The target is a biotin/lipoyl-binding protein from Bacteria, and the sequence shown may be only one domain of it. Proteins of this family typically carry their cofactor on a lysine side chain.

Target sequence: MPGFIRKVLVVNGQTVKKGDRLAVLEAMKMEHALTAPFDGIVKQVFFKEGDRVGQDEIIVKLEAEAKKTT

The binder is a nanobody, a single antibody domain that reaches its target mainly through three loops, CDR1, CDR2 and CDR3. Residues in both chains are numbered sequentially along the sequence shown.

Starting nanobody: EVQLVESGGGLVQAGDSLRLSCTASGRISSGADMAWFRQAPGKEREFVSVINLLSRSTDYADSVRGRFSISADSAKNTVYLQMNSLKPEDTAVYYCAVREFVLGLNTGAPKLFEHWGQGTQVTVSS

A model of the two together, with the target as the first chain:
């Protein structure tokens, strides 16, 4: 069974830090927090709260922040 | 334009080791995922291993876990797949693939990767 988007915590273009929660989804009554594995910029969020998502679907695309630049 | 070049394939005997290399040219994100897939004749491409070039987080298919090891030289945009204890069932064309980092459930599907190499043949005889 696919999951459902419970929360979307970021928008396109948002700067995030390693560990920031980007979205929360639910599968089989368990919540899964999707967190940033590195500092970066959210390139695109593909779903909104309440959407169903399947396996093999991208929820958030993240670009790594350039080293030592602002 | 991204180009991926695999090398290191060959014919070996069961139990041998082999190391594959894949070098990306062109512009890729420092946070990109680079992965290995393989395809045996008459079968679908299957995930083998992935590494994130920035975080260095790795993952492996269950069929190769403990035998294969992925590593990267980010300065050279190169990943390696060390294949130990090879078995005849490891015989396949091995493909390198790259994508920008994405979050989702079960993101090892081939359709989620943006650029692919031409493949390198690995043949393991009994």
């Amino acid at each position: 069974m696919p999951g459902f988007i419970r929360k979307v915590l970021v928008v396109n273009g948002q700067t995030v830090k390693k560990g920031d929660r980007l979205a929360v989804l639910e599968a089989m009554k368990m919540e899964h927090a999707l967190t940033a594995p590195f500092d970066g910029i959210v390139k695109q969020v593909f779903f909104k709260e309440g959407d169903r998502v399947g396996q093999d679907e991208i929820i958030v695309k993240l670009e790594a922040e350039a080293k030592k630049t602002t | 334009e991204v180009q991926l070049v695999e090398s290191g394939g060959g014919l070996v005997q069961a139990g041998d080791s082999l190391r594959l290399s894949c070098t990306a040219s062109g512009r890729i994100s420092s946070g990109a995922d680079m992965a290995w897939f393989r395809q045996a004749p008459g079968k679908e491409r299957e995930f083998v291993s992935v590494i994130n070039l920035l975080s260095r987080s790795t993952d492996y298919a269950d069929s190769v876990r403990g035998r294969f090891s992925i590593s990267a030289d980010s300065a050279k945009n190169t990943v390696y797949l060390q294949m130990n204890s090879l078995k005849p069932e490891d015989t396949a064309v091995y493909y390198c693939a790259v994508r920008e980092f994405v979050l989702g459930l079960n993101t090892g599907a081939p359709k989620l990767f943006e650029h692919w190499g031409q493949g390198t043949q690995v043949t393991v005889s009994s």

The site considered here combines strands and loops of the target. Leu22, Leu25, Leu34, Val60 and Leu62 offer greasy surface from the strands, and Pro37, Phe38 and Ile58 add more from the loops. Charge is close by: Asp56, Glu57 and Glu63 are acidic, while Lys43 and Lys61 are basic. Every structure and every outcome below is computed by a prediction model; no assay has measured any of them.

Each mutant is compared with the template, the best design so far. For the starting nanobody, the model does not settle on a reliable placement against the target, so there are no contacts to read yet.

What does asparagine in place of Gly31, in CDR1, do to the template? The swap is predicted to be harmful, and the template stays as it is. Neither version has a placement firm enough to interpret, so the contacts cannot say why.

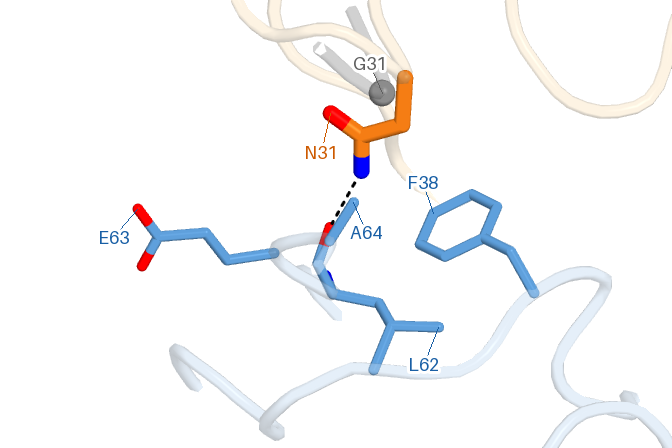
Close-up of asparagine (orange) in place of Gly31 (gray), with target residues Phe38, Leu62, Glu63 and Ala64 in blue. Here and below, any dashes link polar atoms that lie close in one sampled model; the discussion ignores those that don't recur across predictions.

Suppose tryptophan takes the place of Asn52 in CDR2 while arginine takes the place of Asn106 in CDR3. Does the pair help? It is computed to be unfavorable, and neither swap is kept. The placement is still unreliable, and because the two changes arrive together, the loss cannot be pinned on either.

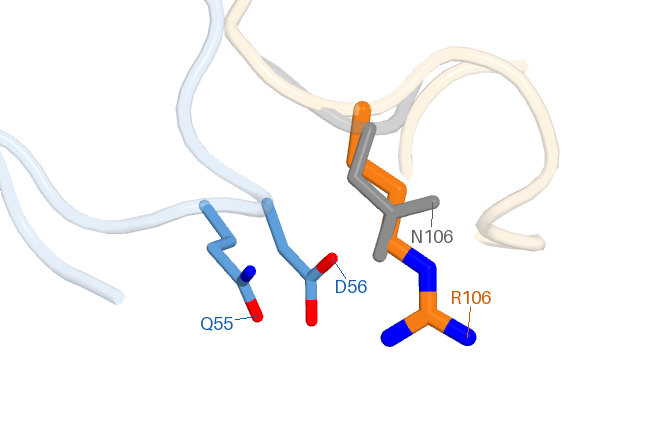
Close-up of arginine in place of Asn106, with target residues Gln55 and Asp56 drawn.

Now consider two swaps within CDR3: valine in place of Glu100 and proline in place of Ala109. How does this mutant fare? It is predicted to be harmful, so the template is unchanged. Valine removes a negative charge and proline stiffens the backbone, but without a dependable placement neither effect can be tied to the result.

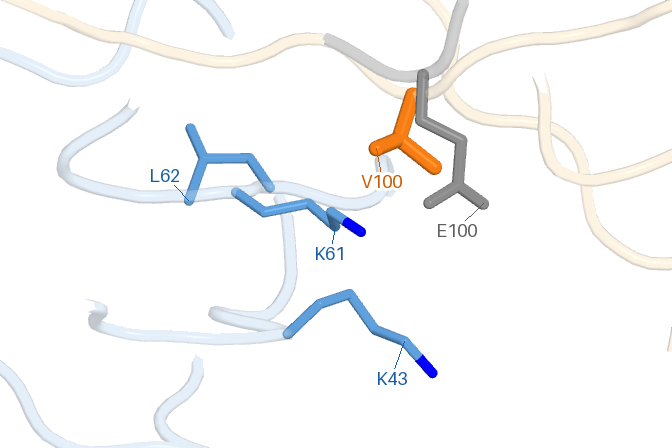
Close-up of valine in place of Glu100, with target residues Lys43, Lys61 and Leu62 drawn.

What if glutamate replaces Ser29 in CDR1 and arginine replaces Leu105 in CDR3? Together these swaps are predicted to be helpful, and both enter the template. A readable placement now appears. Glu29 lies against the target's Glu63 and Ala64, and its side chain hydrogen-bonds to the backbone of Ala64. The side chain of Arg105 hydrogen-bonds to the backbone of Met1 and Val53 and rests on Pro2, Leu25 and Val53, while its own backbone pairs with that of Asp56 and Glu57. A likely reason is that both new side chains are polar enough to bond with exposed target backbone, though the share owed to each is unknown.

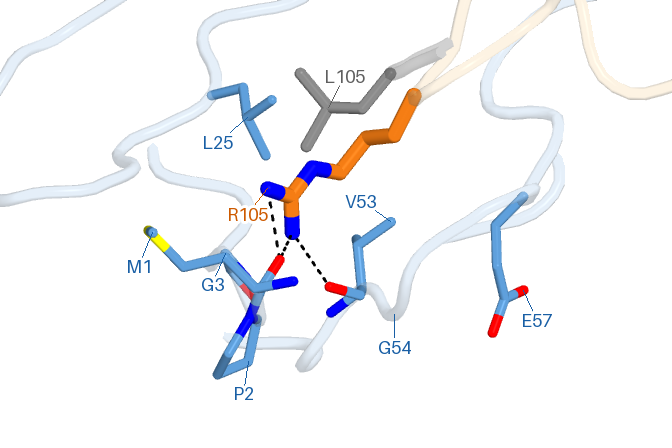
Close-up of arginine in place of Leu105, with target residues Met1, Pro2, Gly3, Leu25, Val53, Gly54 and Glu57 drawn.

Leu112, near the end of CDR3, touches the target's Asp56 and Ile58. Is asparagine in place of Leu112 an improvement? The swap is computed to be favorable, and it joins the template. Asn112 keeps its contact with Ile58 and adds a side-chain hydrogen bond to the backbone of Asp56. Since this is the only change, the gain belongs to it, probably because an amide can hydrogen-bond where a leucine side chain cannot.

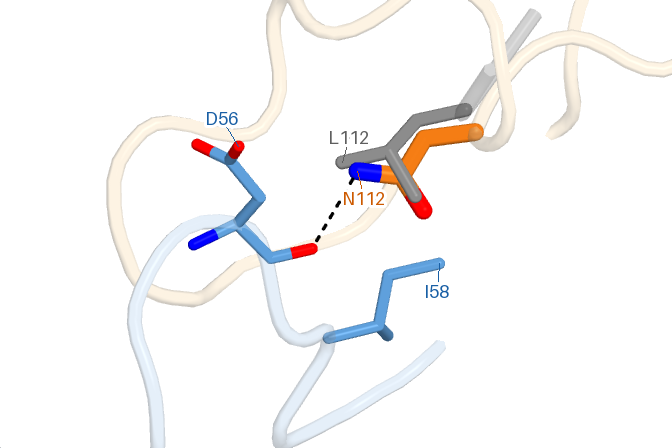
Close-up of asparagine in place of Leu112, with target residues Asp56 and Ile58 drawn.

Can two CDR3 side chains be trimmed at once, with serine in place of Val102 and glycine in place of Ala109? This mutant is predicted to be harmful, and the template keeps valine and alanine. Val102 touches Ile58 and Lys61; Ser102 touches only Ile58. Ala109 rests on Asp56, whereas Gly109 makes a backbone hydrogen bond to it. Elsewhere, Asn106 gains backbone pairing with Asp56 and Thr107 reaches Ile58, but Glu100 leaves Lys61. With gains and losses so mixed, the contacts do not explain the ranking.

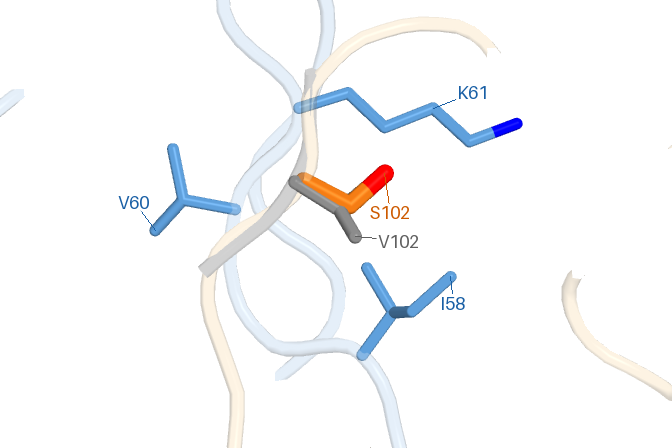
Close-up of serine in place of Val102, with target residues Ile58, Val60 and Lys61 drawn.

What does Lys111 contribute? Put alanine in place of Lys111, also in CDR3, and the mutant is computed to be unfavorable, so the lysine stays. Lys111 lies against the target's Asp56, while Ala111 has no lasting contact. The swap stands alone, and the likely cost is the loss of a long, positively charged side chain beside an acidic residue.

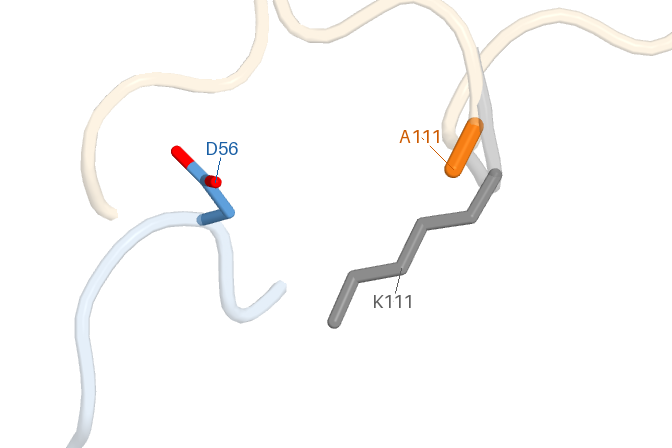
Close-up of alanine in place of Lys111, with target residue Asp56 drawn.

Next, three swaps together: tyrosine in place of Ser30 in CDR1, and leucine in place of Phe101 and glutamate in place of Arg105 in CDR3. What becomes of the interface? The mutant is predicted to be very harmful, and none of the three is kept. In the template, Ser30 only grazes Ala64, but Phe101 covers Pro37, Phe38 and Leu62 and pairs backbone to backbone with Leu62, and Arg105 holds the contacts described earlier. The mutant has no reliable placement at all. Reversing the charge at position 105, near Asp56 and Glu57, may contribute, but the swaps cannot be separated.

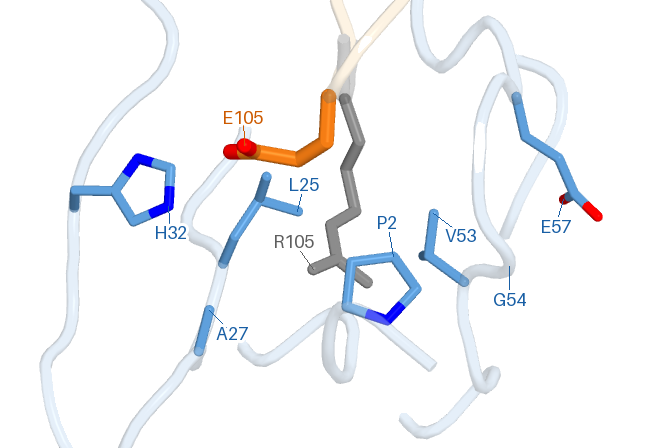
Close-up of glutamate in place of Arg105, with target residues Pro2, Leu25, Ala27, His32, Val53, Gly54 and Glu57 drawn.

How does CDR3 respond to leucine in place of Phe101, phenylalanine in place of Leu103 and histidine in place of Gly104? The combination is computed to be strongly unfavorable, and the template stands. There, Phe101 fills its greasy patch, Leu103 rests on Leu22 and Leu34 while pairing its backbone with Ile59 and Val60, and Gly104 makes only light contact. The model loses its confident placement for the mutant. Changing the size of three nearby side chains at once plausibly disturbs the fit, but which one matters most is unclear.

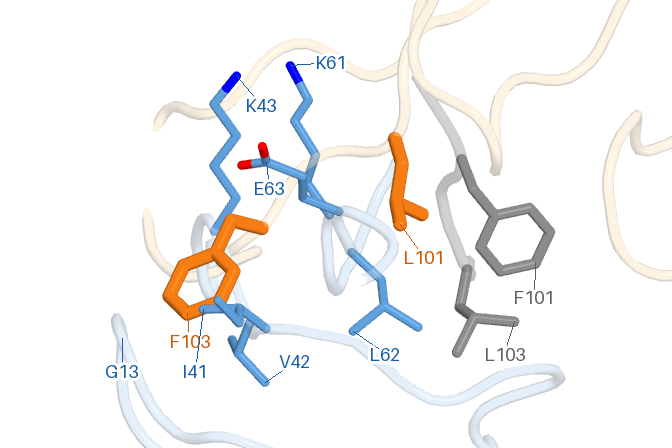
Close-up of phenylalanine in place of Leu103 and leucine in place of Phe101, laid onto the earlier design's pose, with target residues Gly13, Ile41, Val42, Lys43, Lys61, Leu62 and Glu63 drawn.

Would bulk in CDR1 and small greasy residues in CDR3 serve instead? Here tryptophan stands in place of Ser30, valine in place of Phe101 and valine in place of Arg105. The mutant is predicted to be very harmful, and the template does not change. Again no dependable placement remains. Valine is smaller than phenylalanine and, unlike arginine, has no side-chain group to hydrogen-bond with the backbone of Met1 and Val53. Those losses fit the result, though tryptophan may share in it.

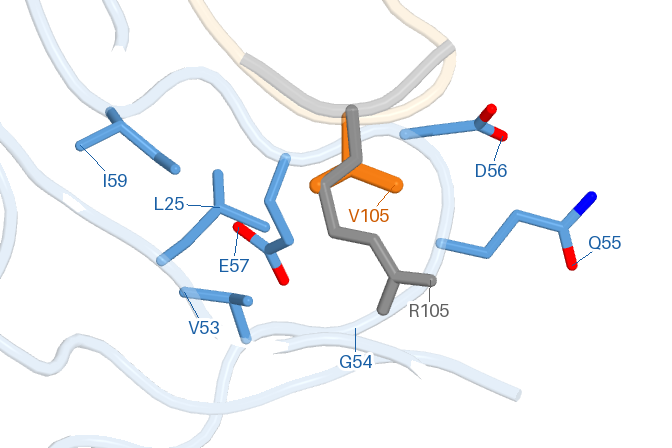
Close-up of valine in place of Arg105, with target residues Leu25, Val53, Gly54, Gln55, Asp56, Glu57 and Ile59 drawn.

Consider serine in place of Val102, methionine in place of Leu103 and tyrosine in place of Gly108, all in CDR3. Is the trio worth having? It is computed to be favorable, and all three swaps enter the template. Ser102 keeps Ile58 but gives up Lys61. Met103 leaves Leu22, stays on Leu34 and adds Thr35 and Val60, with its backbone pairing to Ile59 and Val60 intact. Tyr108 has no steady contact, as glycine had none. Thr107 now reaches Ile58, while Glu100 loses Lys61 and Asn106 loosens from Asp56. Methionine's long, flexible side chain may suit this greasy strand surface, but the gain belongs to the set.

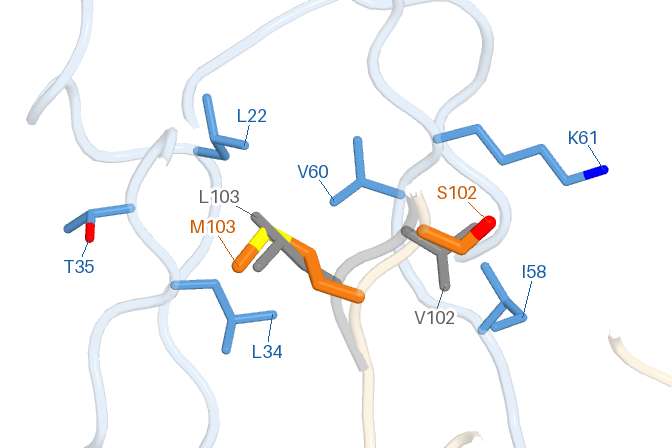
Close-up of methionine in place of Leu103 and serine in place of Val102, with target residues Leu22, Leu34, Thr35, Ile58, Val60 and Lys61 drawn.

Does a positive charge help at position 106, beside the target's Asp56? With arginine in place of Asn106 as the only swap, the mutant is predicted to be harmful, and asparagine stays. Asn106 lightly touches Gln55 and Asp56; Arg106 only brushes Asp56. Thr107 gains contact with Asp56 and Glu57, but Arg105 loses its backbone pairing with Glu57 and Lys111 leaves Asp56. Opposite charge alone does not secure a contact here, and the loss of neighboring ones may be the price.

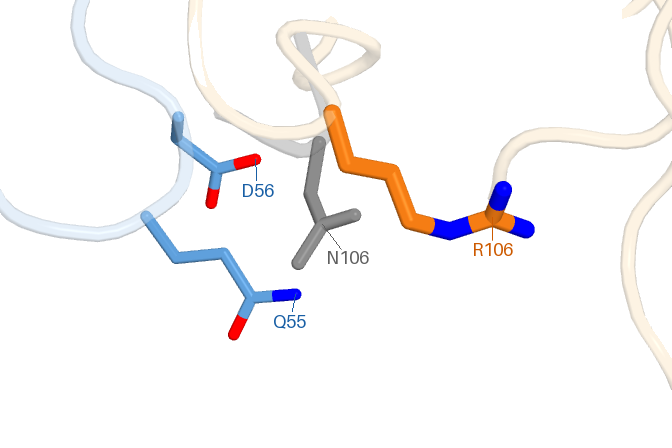
Close-up of arginine in place of Asn106, with target residues Gln55 and Asp56 drawn.

And isoleucine in place of Thr107, the next residue along CDR3? The swap is predicted to be harmless, with no clear gain or loss, so the template keeps threonine. Thr107 touches Ile58; Ile107 touches Asp56, Glu57 and Ile58. Meanwhile Asn112 loses its contact with Ile58. The larger greasy surface and that loss may roughly cancel.

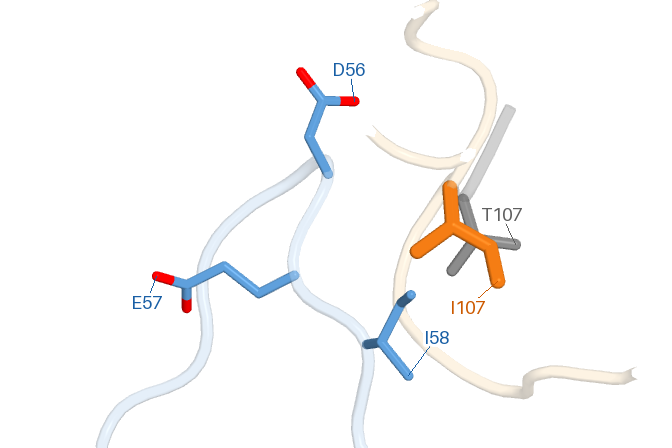
Close-up of isoleucine in place of Thr107, with target residues Asp56, Glu57 and Ile58 drawn.

What follows from threonine in place of Ser30 in CDR1 together with isoleucine in place of Ser102 in CDR3? The pair is computed to be unfavorable, and both serines remain. Locally the contacts grow: Thr30 rests on Ala64, Ile102 reaches both Ile58 and Lys61, and Glu100 forms a salt bridge with Lys61. But Glu29 loses Glu63 and its hydrogen bond to the backbone of Ala64, and Met103 leaves Val60. The extra bulk may shift the neighbors, though which swap does so is not known.

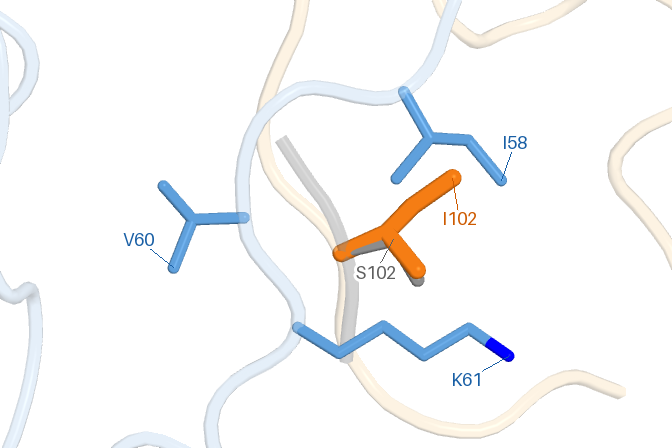
Close-up of isoleucine in place of Ser102, with target residues Ile58, Val60 and Lys61 drawn.

Take arginine in place of Leu53 in CDR2 and glycine in place of Ala109 in CDR3. Where does this mutant land? It is predicted to be helpful, and both swaps join the template. Position 53 has no steady contact before or after. Ala109 rests on Asp56, while Gly109 makes a backbone hydrogen bond to it. Arg105 also spreads onto Gly3 and Gly54, and the backbone of Asn106 pairs with that of Asp56. These added contacts fit the gain, but glycine at 109 also appears in the harmful pairing with Ser102, so its own effect stays open.

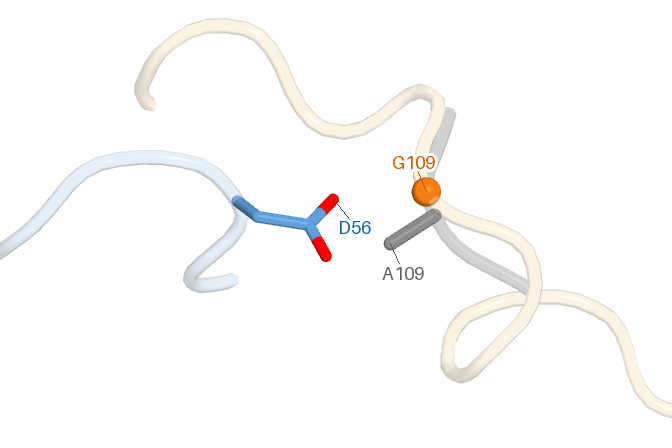
Close-up of glycine in place of Ala109, with target residue Asp56 drawn.

Can isoleucine in place of Met103 and methionine in place of Lys111 hold the same surface? The mutant is computed to be strongly unfavorable, and neither swap is kept. Ile103 remains on Leu34 and gains Val60 but loses Thr35, with its backbone pairing preserved. Met111 only skims Asp56, where Lys111 rests firmly. Arg105 also loses Gly3 and its backbone pairing with Glu57. Losing the positive charge beside Asp56 is a plausible part of the cost, in line with the alanine mutant, but the two swaps are not separated.

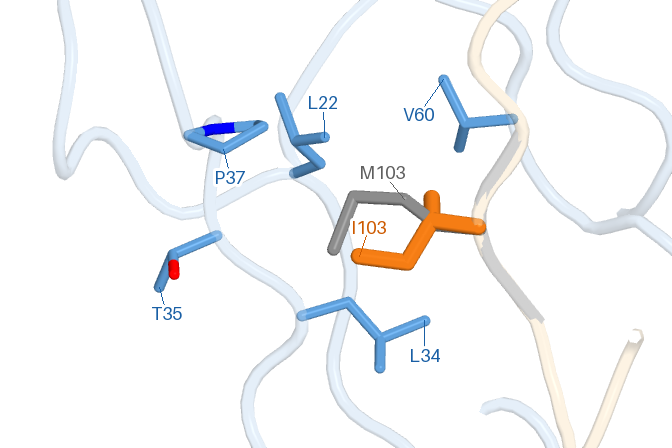
Close-up of isoleucine in place of Met103, with target residues Leu22, Leu34, Thr35, Pro37 and Val60 drawn.

How do three conservative-looking CDR3 swaps behave: tyrosine in place of Phe101, serine in place of Thr107 and histidine in place of Glu114? Together they are predicted to be very harmful, and the template is unchanged. In it, Phe101 covers Pro37, Phe38 and Leu62, Thr107 touches Ile58, and Glu114 forms a salt bridge with Lys61. The mutant has no trustworthy placement. Histidine cannot supply glutamate's negative charge to Lys61, which may matter, but no single swap can be blamed.

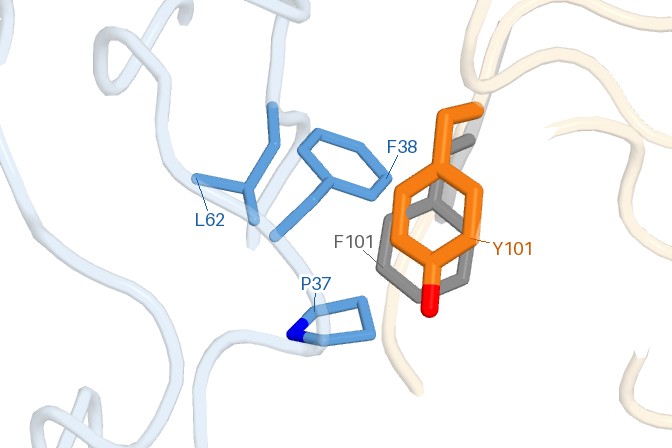
Close-up of tyrosine in place of Phe101, with target residues Pro37, Phe38 and Leu62 drawn.

What if histidine replaces Gly31 in CDR1 and threonine replaces Ser102 in CDR3? The pair is computed to be strongly unfavorable, so glycine and serine stay. His31 touches Phe38, Glu63 and Ala64 and hydrogen-bonds through its side chain to the backbone of Ala64; Thr102 adds Lys61 to Ile58. In exchange, Glu29 loses Glu63 and its own bond to the Ala64 backbone, and Phe101 loses its backbone pairing with Leu62. Larger side chains may displace established contacts here, though the swaps' separate effects are unknown.

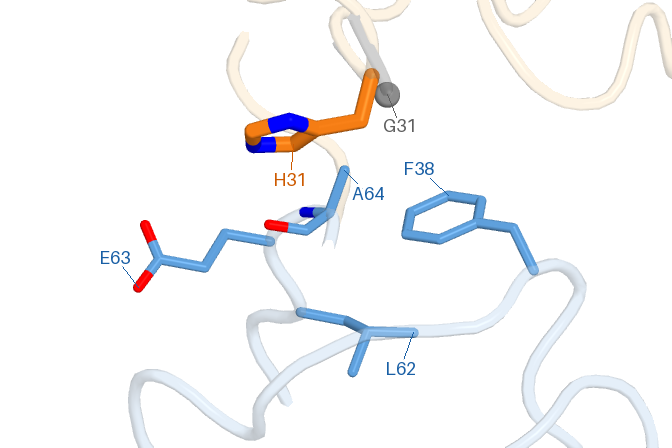
Close-up of histidine in place of Gly31, with target residues Phe38, Leu62, Glu63 and Ala64 drawn.

Finally, does the interface accept glycine in place of Leu54 in CDR2, tyrosine in place of Phe101 and arginine in place of Asn106? The mutant is predicted to be harmful, and the template is retained. Leu54 rests on Phe38, while Gly54 barely meets it. Tyr101 keeps all the contacts of Phe101. Arg106 keeps the backbone pairing with Asp56 but loses Gln55, and Arg105 loses its backbone pairing with Glu57. Glu29 and Thr107 pick up a few contacts. Removing leucine's greasy side chain from Phe38 is a plausible cost, but the three effects remain mixed.

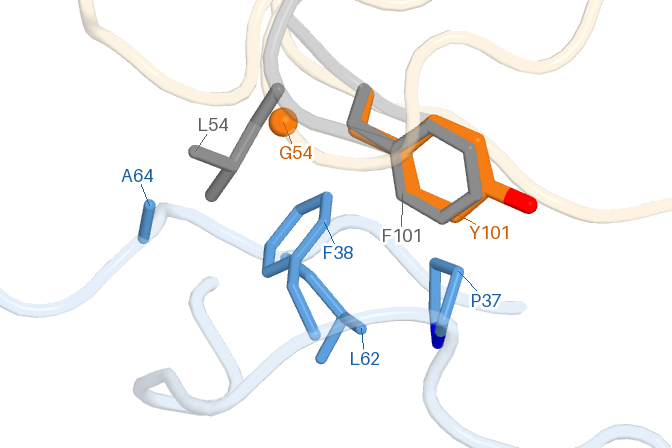
Close-up of tyrosine in place of Phe101 and glycine in place of Leu54, with target residues Pro37, Phe38, Leu62 and Ala64 drawn.

The best design overall is therefore the template formed when Arg53 and Gly109 join the earlier gains: Glu29, Arg105, Asn112, Ser102, Met103 and Tyr108. It is predicted to be far better than the starting nanobody, with moderate confidence in its interface.

Final nanobody: EVQLVESGGGLVQAGDSLRLSCTASGRIESGADMAWFRQAPGKEREFVSVINRLSRSTDYADSVRGRFSISADSAKNTVYLQMNSLKPEDTAVYYCAVREFSMGRNTYGPKNFEHWGQGTQVTVSS

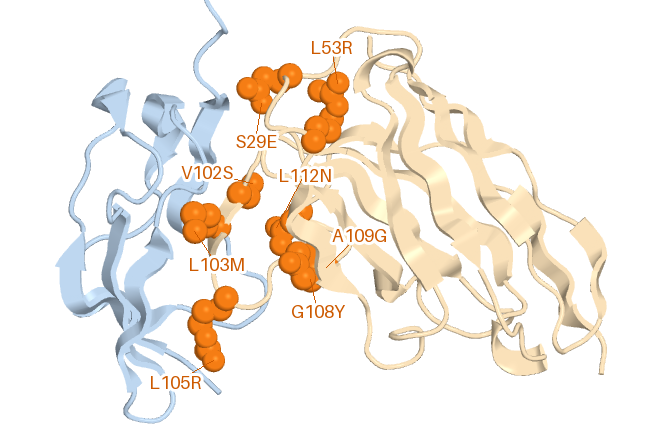
The whole final complex, with the target in pale blue, the binder in pale orange and the side chains that differ from the start as orange spheres.

What, then, does this target want from a binder? The predictions favor a CDR3 that carries most of the interface. At position 101 they favor phenylalanine over Pro37, Phe38 and Leu62; every mutant that changes it does worse, though always alongside other swaps. Position 103 calls for a flexible greasy side chain on Leu34 and Thr35, and methionine serves in the best design. Position 105 favors arginine, long and able to hydrogen-bond to the backbone of Met1 and Val53; glutamate and valine appear only in combinations that fail badly.

Around Asp56, the evidence from single swaps is clearest. Asparagine at 112 is favored over leucine, lysine at 111 over alanine, and asparagine at 106 over arginine. Position 107 accepts threonine or isoleucine about equally. Glycine at 109 sits in the best design, but its own effect is unresolved. Acidic side chains suit the target's lysines: Glu100 pairs with Lys43 and Glu114 with Lys61 in the final model.

Outside CDR3, the predictions favor glutamate at 29, bonded to the Ala64 backbone, and leucine at 54 against Phe38. Glycine at 31 is best left alone, since asparagine by itself and histidine in a pair both do worse. At 102, serine is a reasonable choice, while isoleucine and threonine gain contacts there yet belong to harmful pairs. The broader caution is to avoid judging a swap by its new contacts alone: check that the neighbors keep theirs.